# Mutating a minibinder against a bacterial epimerase family protein

The target is a bacterial D-glucuronyl C5-epimerase family protein.

Target sequence: MTQGEGTSLLVRAYDVTRNEVFLEAARRALALMLLPVDRGGVARDVPEGLVLEEVASQRENAVLNGWIFSLFGLHDFLLVRPDDAVAVALDRTLAALCRWLPRYCGPYWSNYDTQGTLASPFYHRLHIAQLSALEMTFPERAVHFANARARFERQAASRGQSLRALITKAVQKLRQPPPGILR

Starting binder sequence: MKFYFHFYFLSPMFKIQMDTIREYLKSKGKEGKSLLKLYEEVKDLPPNDPRVAEAFEKFAEFYLSQ

This is the structural model for those sequences.
Amino acid sequence: MTQGEGTSLLVRAYDVTRNEVFLEAARRALALMLLPVDRGGVARDVPEGLVLEEVASQRENAVLNGWIFSLFGLHDFLLVRPDDAVAVALDRTLAALCRWLPRYCGPYWSNYDTQGTLASPFYHRLHIAQLSALEMTFPERAVHFANARARFERQAASRGQSLRALITKAVQKLRQPPPGILR
Amino acid sequence: MKFYFHFYFLSPMFKIQMDTIREYLKSKGKEGKSLLKLYEEVKDLPPNDPRVAEAFEKFAEFYLSQ
């Protein structure tokens, strides 16, 4: 579970219990998430705004589902506690995501990350669900999310593109080193 | 905020979050697996059901204990 997913879980627990322990834990998870990658967080400043990576690594690799989960961690926290720094971070990461979305839009399928990994069928469906949530949640930017969502839906509905994606993903898994991570 | 947060609980993001809780609990051995039974009891309930609220408290307590 990413720090963003953990933050959202804690915010929900705070909302239902009003126990400040959960909100304080959510704030700590958020603070760790927003540390720069070179200091153990997942935040990377880019010209387009703020990228939220899935792991703290020197090599840039923006994993789409993890970025969206982290973005919703920021959003969910703001629903229960105003915070100017978190609001700025959310705005910056939304701007960057809208500009970076084309990098995940492959010719026949979605990409899992920015380093050439094709999404599994599971993650392709997750991308669709997450983009739908973004579209509903941020109407001022909805065209970006709706366009990508509709593209991925057409790809998932195409038997030819789905088969091409399945074969390509299987080849990628076979070419990974033995300790490699299947995604 | 109360109206907006209630509306958020009905969004597609809630179902995604429930799925990630399931996978998290599955990854945590027998302690996580004991909570999977609770997850199964509440996964199809409305987000505003008191039993969902109680389950989320237990999931969050477990998460913090890790």

All structures and outcomes described here are model predictions, untested in the laboratory.

## Round 1: Y63E

Y63E is strongly disfavored by the calculation, so the starting design remains the template. Tyr63, in the binder's third helix, lies against the target's Met1, Gly6, Leu9 and Leu10. Glutamate keeps only Met1 and Leu9. Replacing a broad ring with a carboxylate probably leaves this nonpolar patch poorly covered and puts a charge where it is costly to shield from water.

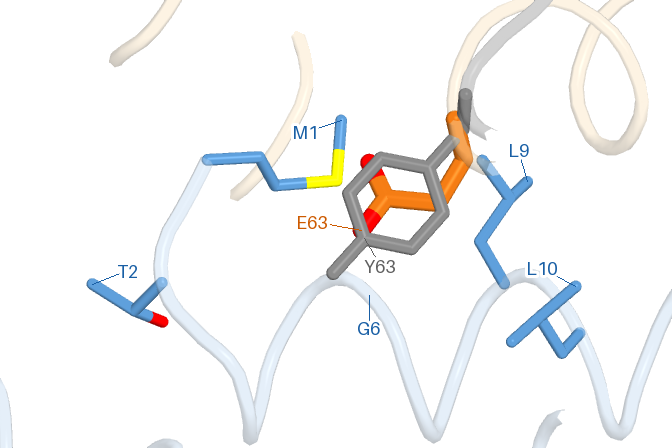
Y63E beside the target's Met1, Gly6, Leu9 and Leu10, with the old side chain gray, the new one orange and target residues blue. Dashes in these pictures mark polar contacts in a single prediction; the text counts only contacts that most of the models share.

## Round 2: A53I+F59Y

The predicted effect of A53I+F59Y is negative, and the pair is dropped. Both third-helix positions keep their target partners, Val16 for residue 53 and Leu9 for residue 59, so the contacts do not explain the decline. The bulk of isoleucine or the hydroxyl of tyrosine could be responsible.

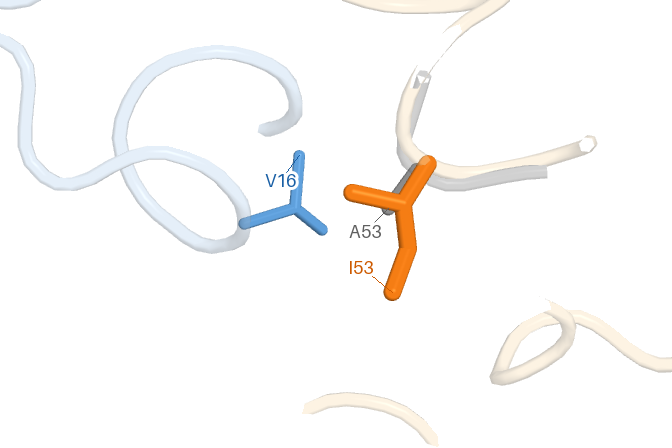
A53I next to the target's Val16.

## Round 3: Y4A+I16T

With Y4A+I16T, the binder is less likely to bind, by the model, and the template stays. Binder loop residue 4 has no stable partner on the target in either form. Ile16, in the first helix, touches the target's Phe69, Ala129 and Gln130, whereas the smaller, more polar threonine reaches only Phe69. That thinner packing is a plausible cause, though Y4A may contribute.

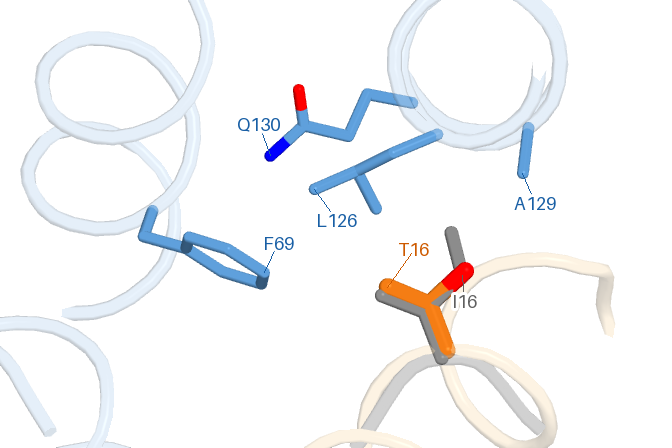
I16T with the target's Phe69, Leu126, Ala129 and Gln130.

## Round 4: A60T

A60T is computed to be highly unfavorable and is discarded. Ala60, in the third helix, rests against the target's Phe22. Threonine adds the target's Leu10 and Ala13, but its binder neighbors pay: Phe59, Glu61 and Tyr63 lose target residues Leu9, Phe22 and Leu10, respectively. The branched side chain seems to prop the helix away while bringing a hydroxyl into nonpolar surroundings.

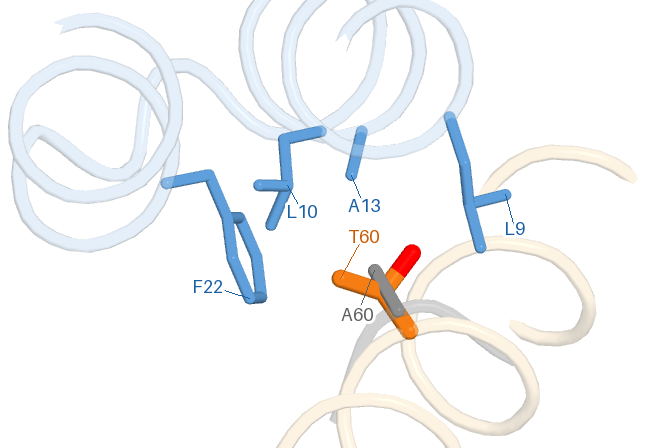
A60T among the target's Leu9, Leu10, Ala13 and Phe22.

## Round 5: Y24R

Y24R has a large negative predicted effect, leaving the template unchanged. In the binder's first helix, both tyrosine and arginine touch the target's Met1, so the contacts alone give no explanation. An aromatic ring may suit methionine better than a flexible, charged chain does, or it may help support the binder's fold.

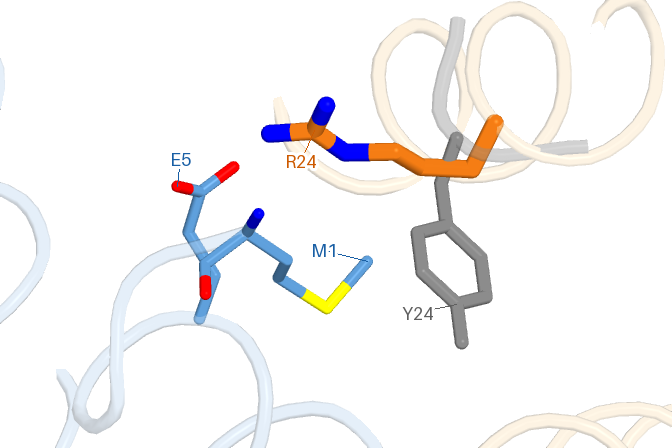
Y24R near the target's Met1 and Glu5.

## Round 6: F56V+E57V

The calculation favors F56V+E57V, and this variant becomes the template. In the third helix, residue 56 gives up the target's Leu9 but keeps Arg12. Residue 57 retains the target's Thr17 and Phe22 and adds Val16, while the binder's Phe3 picks up target Asp15. Valine plausibly suits the largely nonpolar surface at 57 better than glutamate, and a smaller residue 56 may let the helix settle. Neither mutation is tested alone, so the credit belongs to the pair.

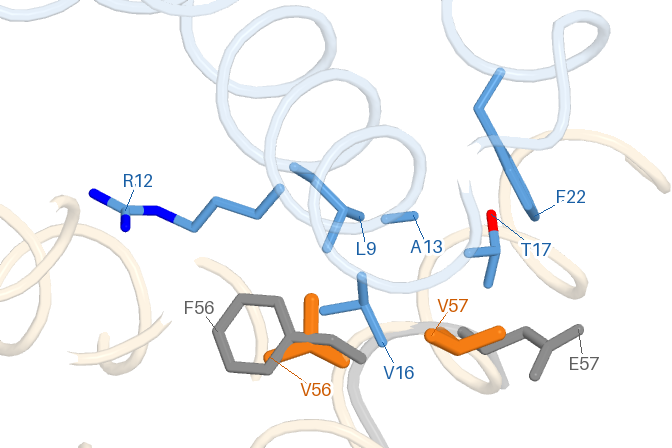
F56V+E57V facing the target's Leu9, Arg12, Ala13, Val16, Thr17 and Phe22.

## Round 7: F7K

F7K is computed to be roughly neutral and is not adopted. In the current template, the binder's loop residue Phe7 lies against the target's Val11, Arg12 and Asp15. Lysine holds none of these, and the binder's Phe3 also leaves Asp15. However, the binder's Tyr8 regains the target's Arg12 and Leu79, with a backbone hydrogen bond to Arg12. The loop appears to compensate by swapping which residue faces the target.

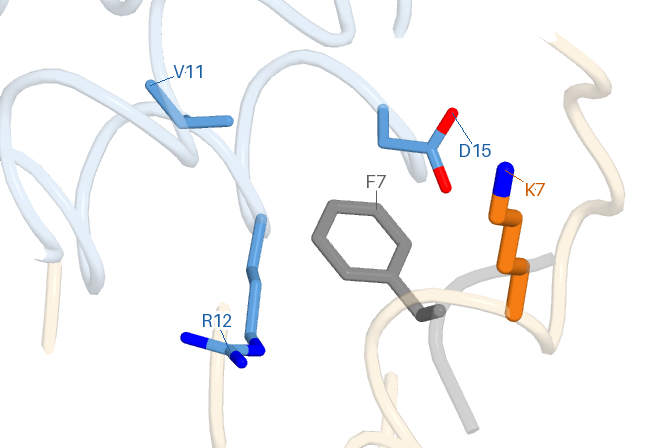
F7K alongside the target's Val11, Arg12 and Asp15.

## Round 8: Y8L

Y8L makes the design more likely to bind, by the model, and joins both valines in the template. Tyr8 touches the target in the starting design but has no consistent contact in the round 6 template. Leucine nestles against the target's Val11, Arg12, Asp15, Asp76 and Leu79, and its backbone hydrogen-bonds to Arg12.

Elsewhere, the binder's Phe9 gains target Arg12 and Val16, and its Gln17 gains target Phe69, although its Phe3 loses Asp15. A compact aliphatic side chain probably fits here more readily than a long ring, anchoring the loop.

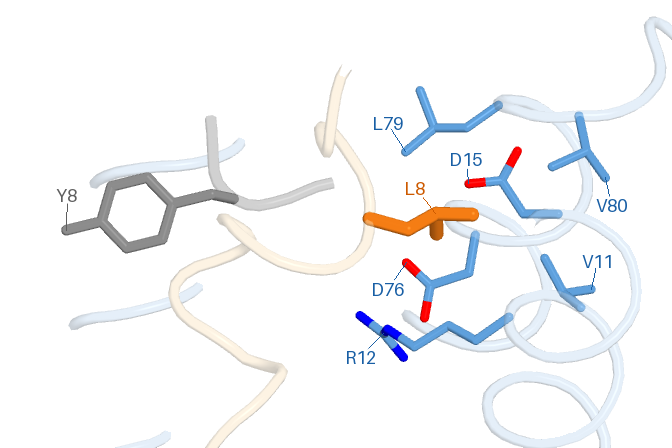
Y8L, with the old binder overlaid on the new pose, among the target's Val11, Arg12, Asp15, Asp76 and Leu79.

## Round 9: A60V

The predicted effect of A60V is negative, so alanine stays. Ala60 now touches the target's Leu9 and Phe22, and valine adds Leu10 and Ala13. The binder's Ile21 gains target Leu9, but its Phe59 and Tyr63 lose that residue, and its Val56 loses target Arg12. Valine resembles threonine in shape but lacks the hydroxyl, which suggests that bulk is a problem even without polarity.

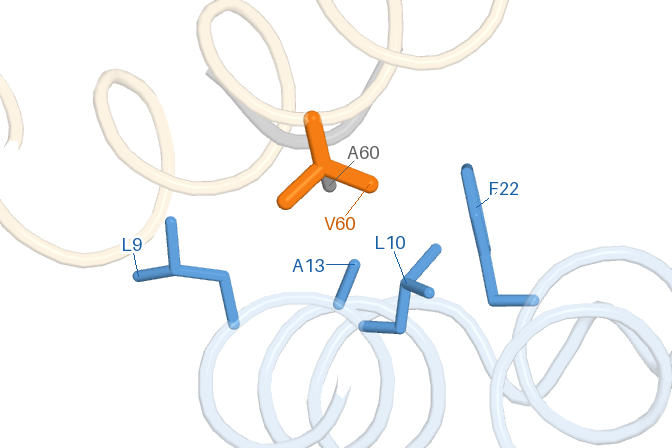
A60V surrounded by the target's Leu9, Leu10, Ala13 and Phe22.

## Round 10: A53S

A53S makes essentially no difference to the prediction, and the template keeps alanine. Both side chains touch the target's Val16, so a small polar group seems acceptable here. This does not settle whether the larger isoleucine caused the decline in round 2.

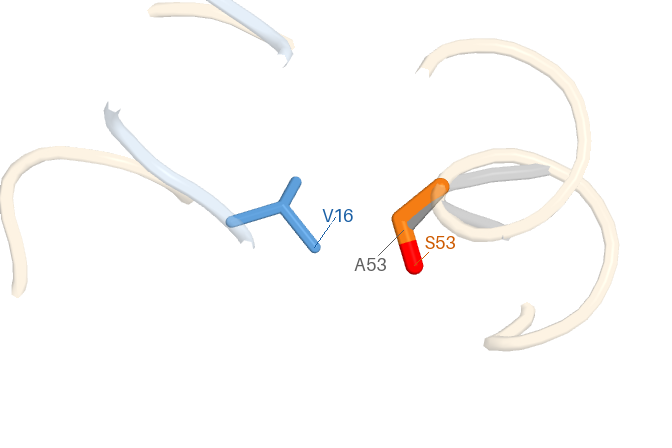
A53S next to the target's Val16.

## Round 11: A60Y

A60Y is heavily disfavored by the calculation and is set aside. Alanine fits against the target's Leu9 and Phe22, but with tyrosine the model cannot place the binder reliably, so there are no new contacts to interpret. A ring probably needs far more room than this site offers.

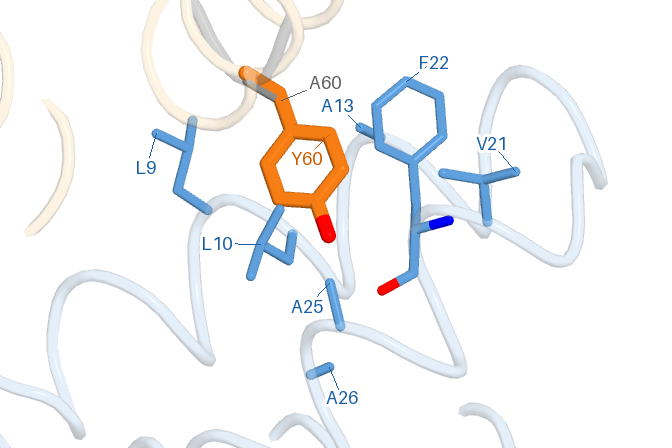
A60Y overlaid on the template's pose, near the target's Leu9, Leu10, Ala13, Phe22 and Ala25.

## Round 12: I16T+L64F

I16T+L64F leaves the design much less likely to bind, by the model, and neither mutation is kept. Binder residue 16 lets go of the target's Phe69, Ala129 and Gln130. Leu64, near the end of the third helix, touches the target's Leu10, Phe22 and Ala25, while phenylalanine meets Val21 and Ala25 instead.

The binder moves on the target, and its Leu8 loses target residues Val11, Asp15 and Leu79. Disturbing both contacting helices may be what dislodges it, but the two effects cannot be separated.

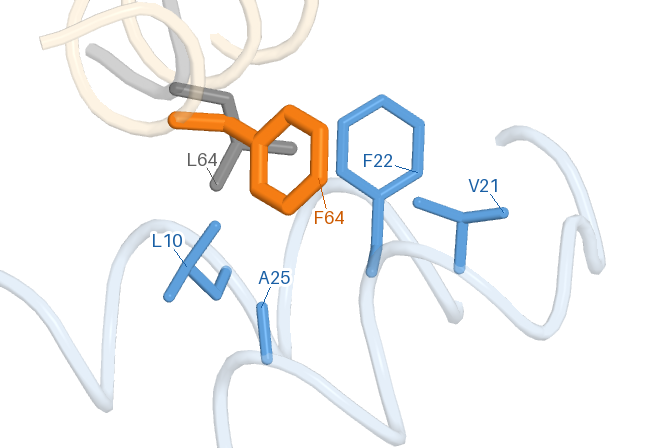
L64F with the target's Leu10, Val21, Phe22 and Ala25.

## Round 13: A60F

A60F is computed to be very unfavorable, and the template stands. The close fit of alanine against the target's Leu9 and Phe22 again gives way to an uncertain placement of the binder. Phenylalanine lacks tyrosine's hydroxyl yet fares similarly, pointing to size as the shared obstacle.

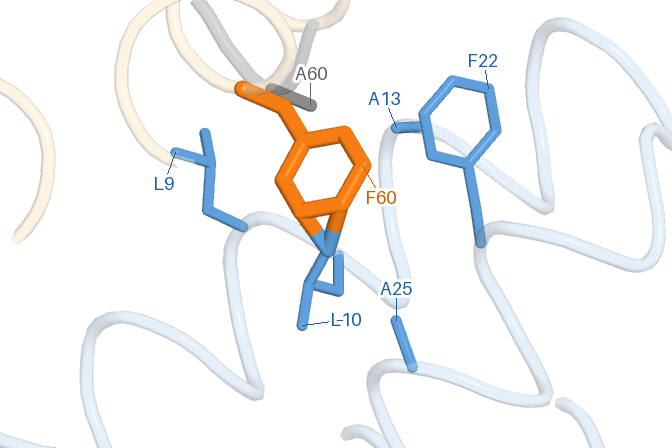
A60F overlaid on the template's pose, near the target's Leu9, Leu10, Ala13, Phe22 and Ala25.

## Round 14: F9D

The calculation disfavors F9D, so it is not carried forward. The binder's loop residue Phe9 covers the target's Arg12 and Val16, while aspartate only grazes Arg12. The binder's Met13, Gln17 and Val57 also lose target residues Gln130, Phe69 and Ala13, respectively. An acid might seem a natural partner for arginine, but a ring that can lie along both arginine and valine appears more useful.

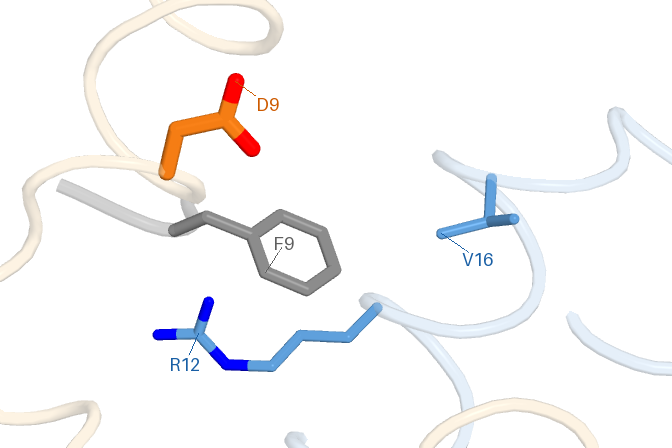
F9D beside the target's Arg12 and Val16.

## Round 15: L8R+Y24I

L8R+Y24I has a negative predicted effect, and the template is retained. Of Leu8's target partners, arginine keeps only Leu79, and the backbone hydrogen bond to Arg12 disappears. The binder's Phe9 loses target Val16, while residue 24 still touches target Met1. A long cation may sit poorly beside the target's Arg12 and unsettle the loop, though losing the ring at 24 could also matter.

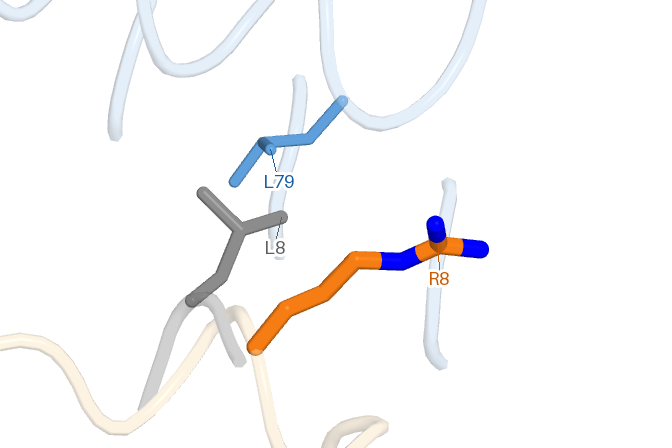
L8R, with the old binder overlaid on the new pose, near the target's Leu79.

## Round 16: K2R

The computed effect of K2R is negligible, and lysine stays. Neither side chain at this loop position engages the target consistently, although the binder's Phe7 gains target Leu79. Little change is understandable when one positive residue replaces another away from the interface.

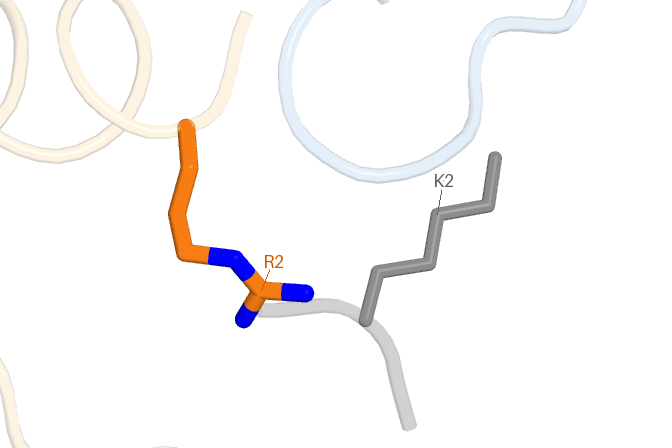
K2R, with the old binder overlaid on the new pose and no target residue close enough to show.

## What the predictions favor

The best design is the round 8 template, Y8L+F56V+E57V. The calculation strongly favors it over the start and models its interface with confidence.

Final binder sequence: MKFYFHFLFLSPMFKIQMDTIREYLKSKGKEGKSLLKLYEEVKDLPPNDPRVAEAVVKFAEFYLSQ

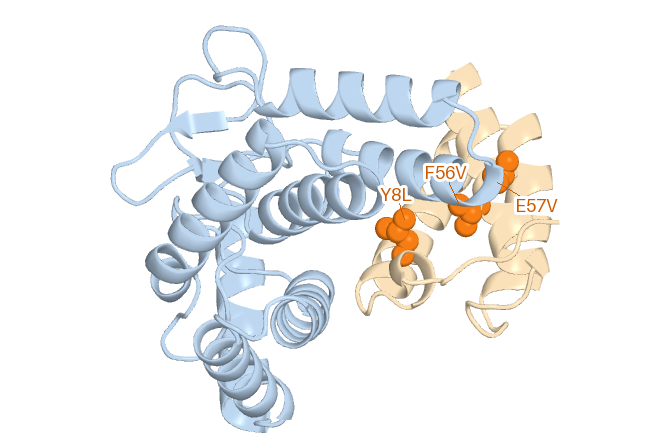
The final complex, with the target pale blue, the binder pale orange and the mutated side chains as orange spheres.

In the binder's loop, the predictions favor leucine at 8, set between the target's Val11, Arg12 and Leu79, and an aromatic ring at 9 over target Arg12 and Val16. Binder positions 2 and 7 tolerate the changes tried.

In the first helix, the binder's Met13 and Ile16 provide nonpolar packing around the target's Phe69, and tyrosine is the preferred residue at 24, beside target Met1. The binder's Gln17 hydrogen-bonds to the target's Ser8, Arg12 and Asp76, and its Thr20 to target Glu5. Met13, Gln17 and Thr20 are never varied, so their importance is inferred from structure alone.

In the third helix, the predictions favor paired valines at 56 and 57, alanine or serine at 53, and alanine at 60, where every larger residue tried is disfavored. The binder's Tyr63 and Leu64 supply broad hydrophobic cover for the target's Leu9, Leu10 and Phe22.

The predictions advise against bulk at binder position 60 and against the charged replacements tried at 9, 24 and 63. Arginine at 8, threonine at 16 and phenylalanine at 64 also look unpromising, though each is tested only in combination. Overall, the model favors nonpolar side chains sized to their sites, so that each fits without displacing its neighbors.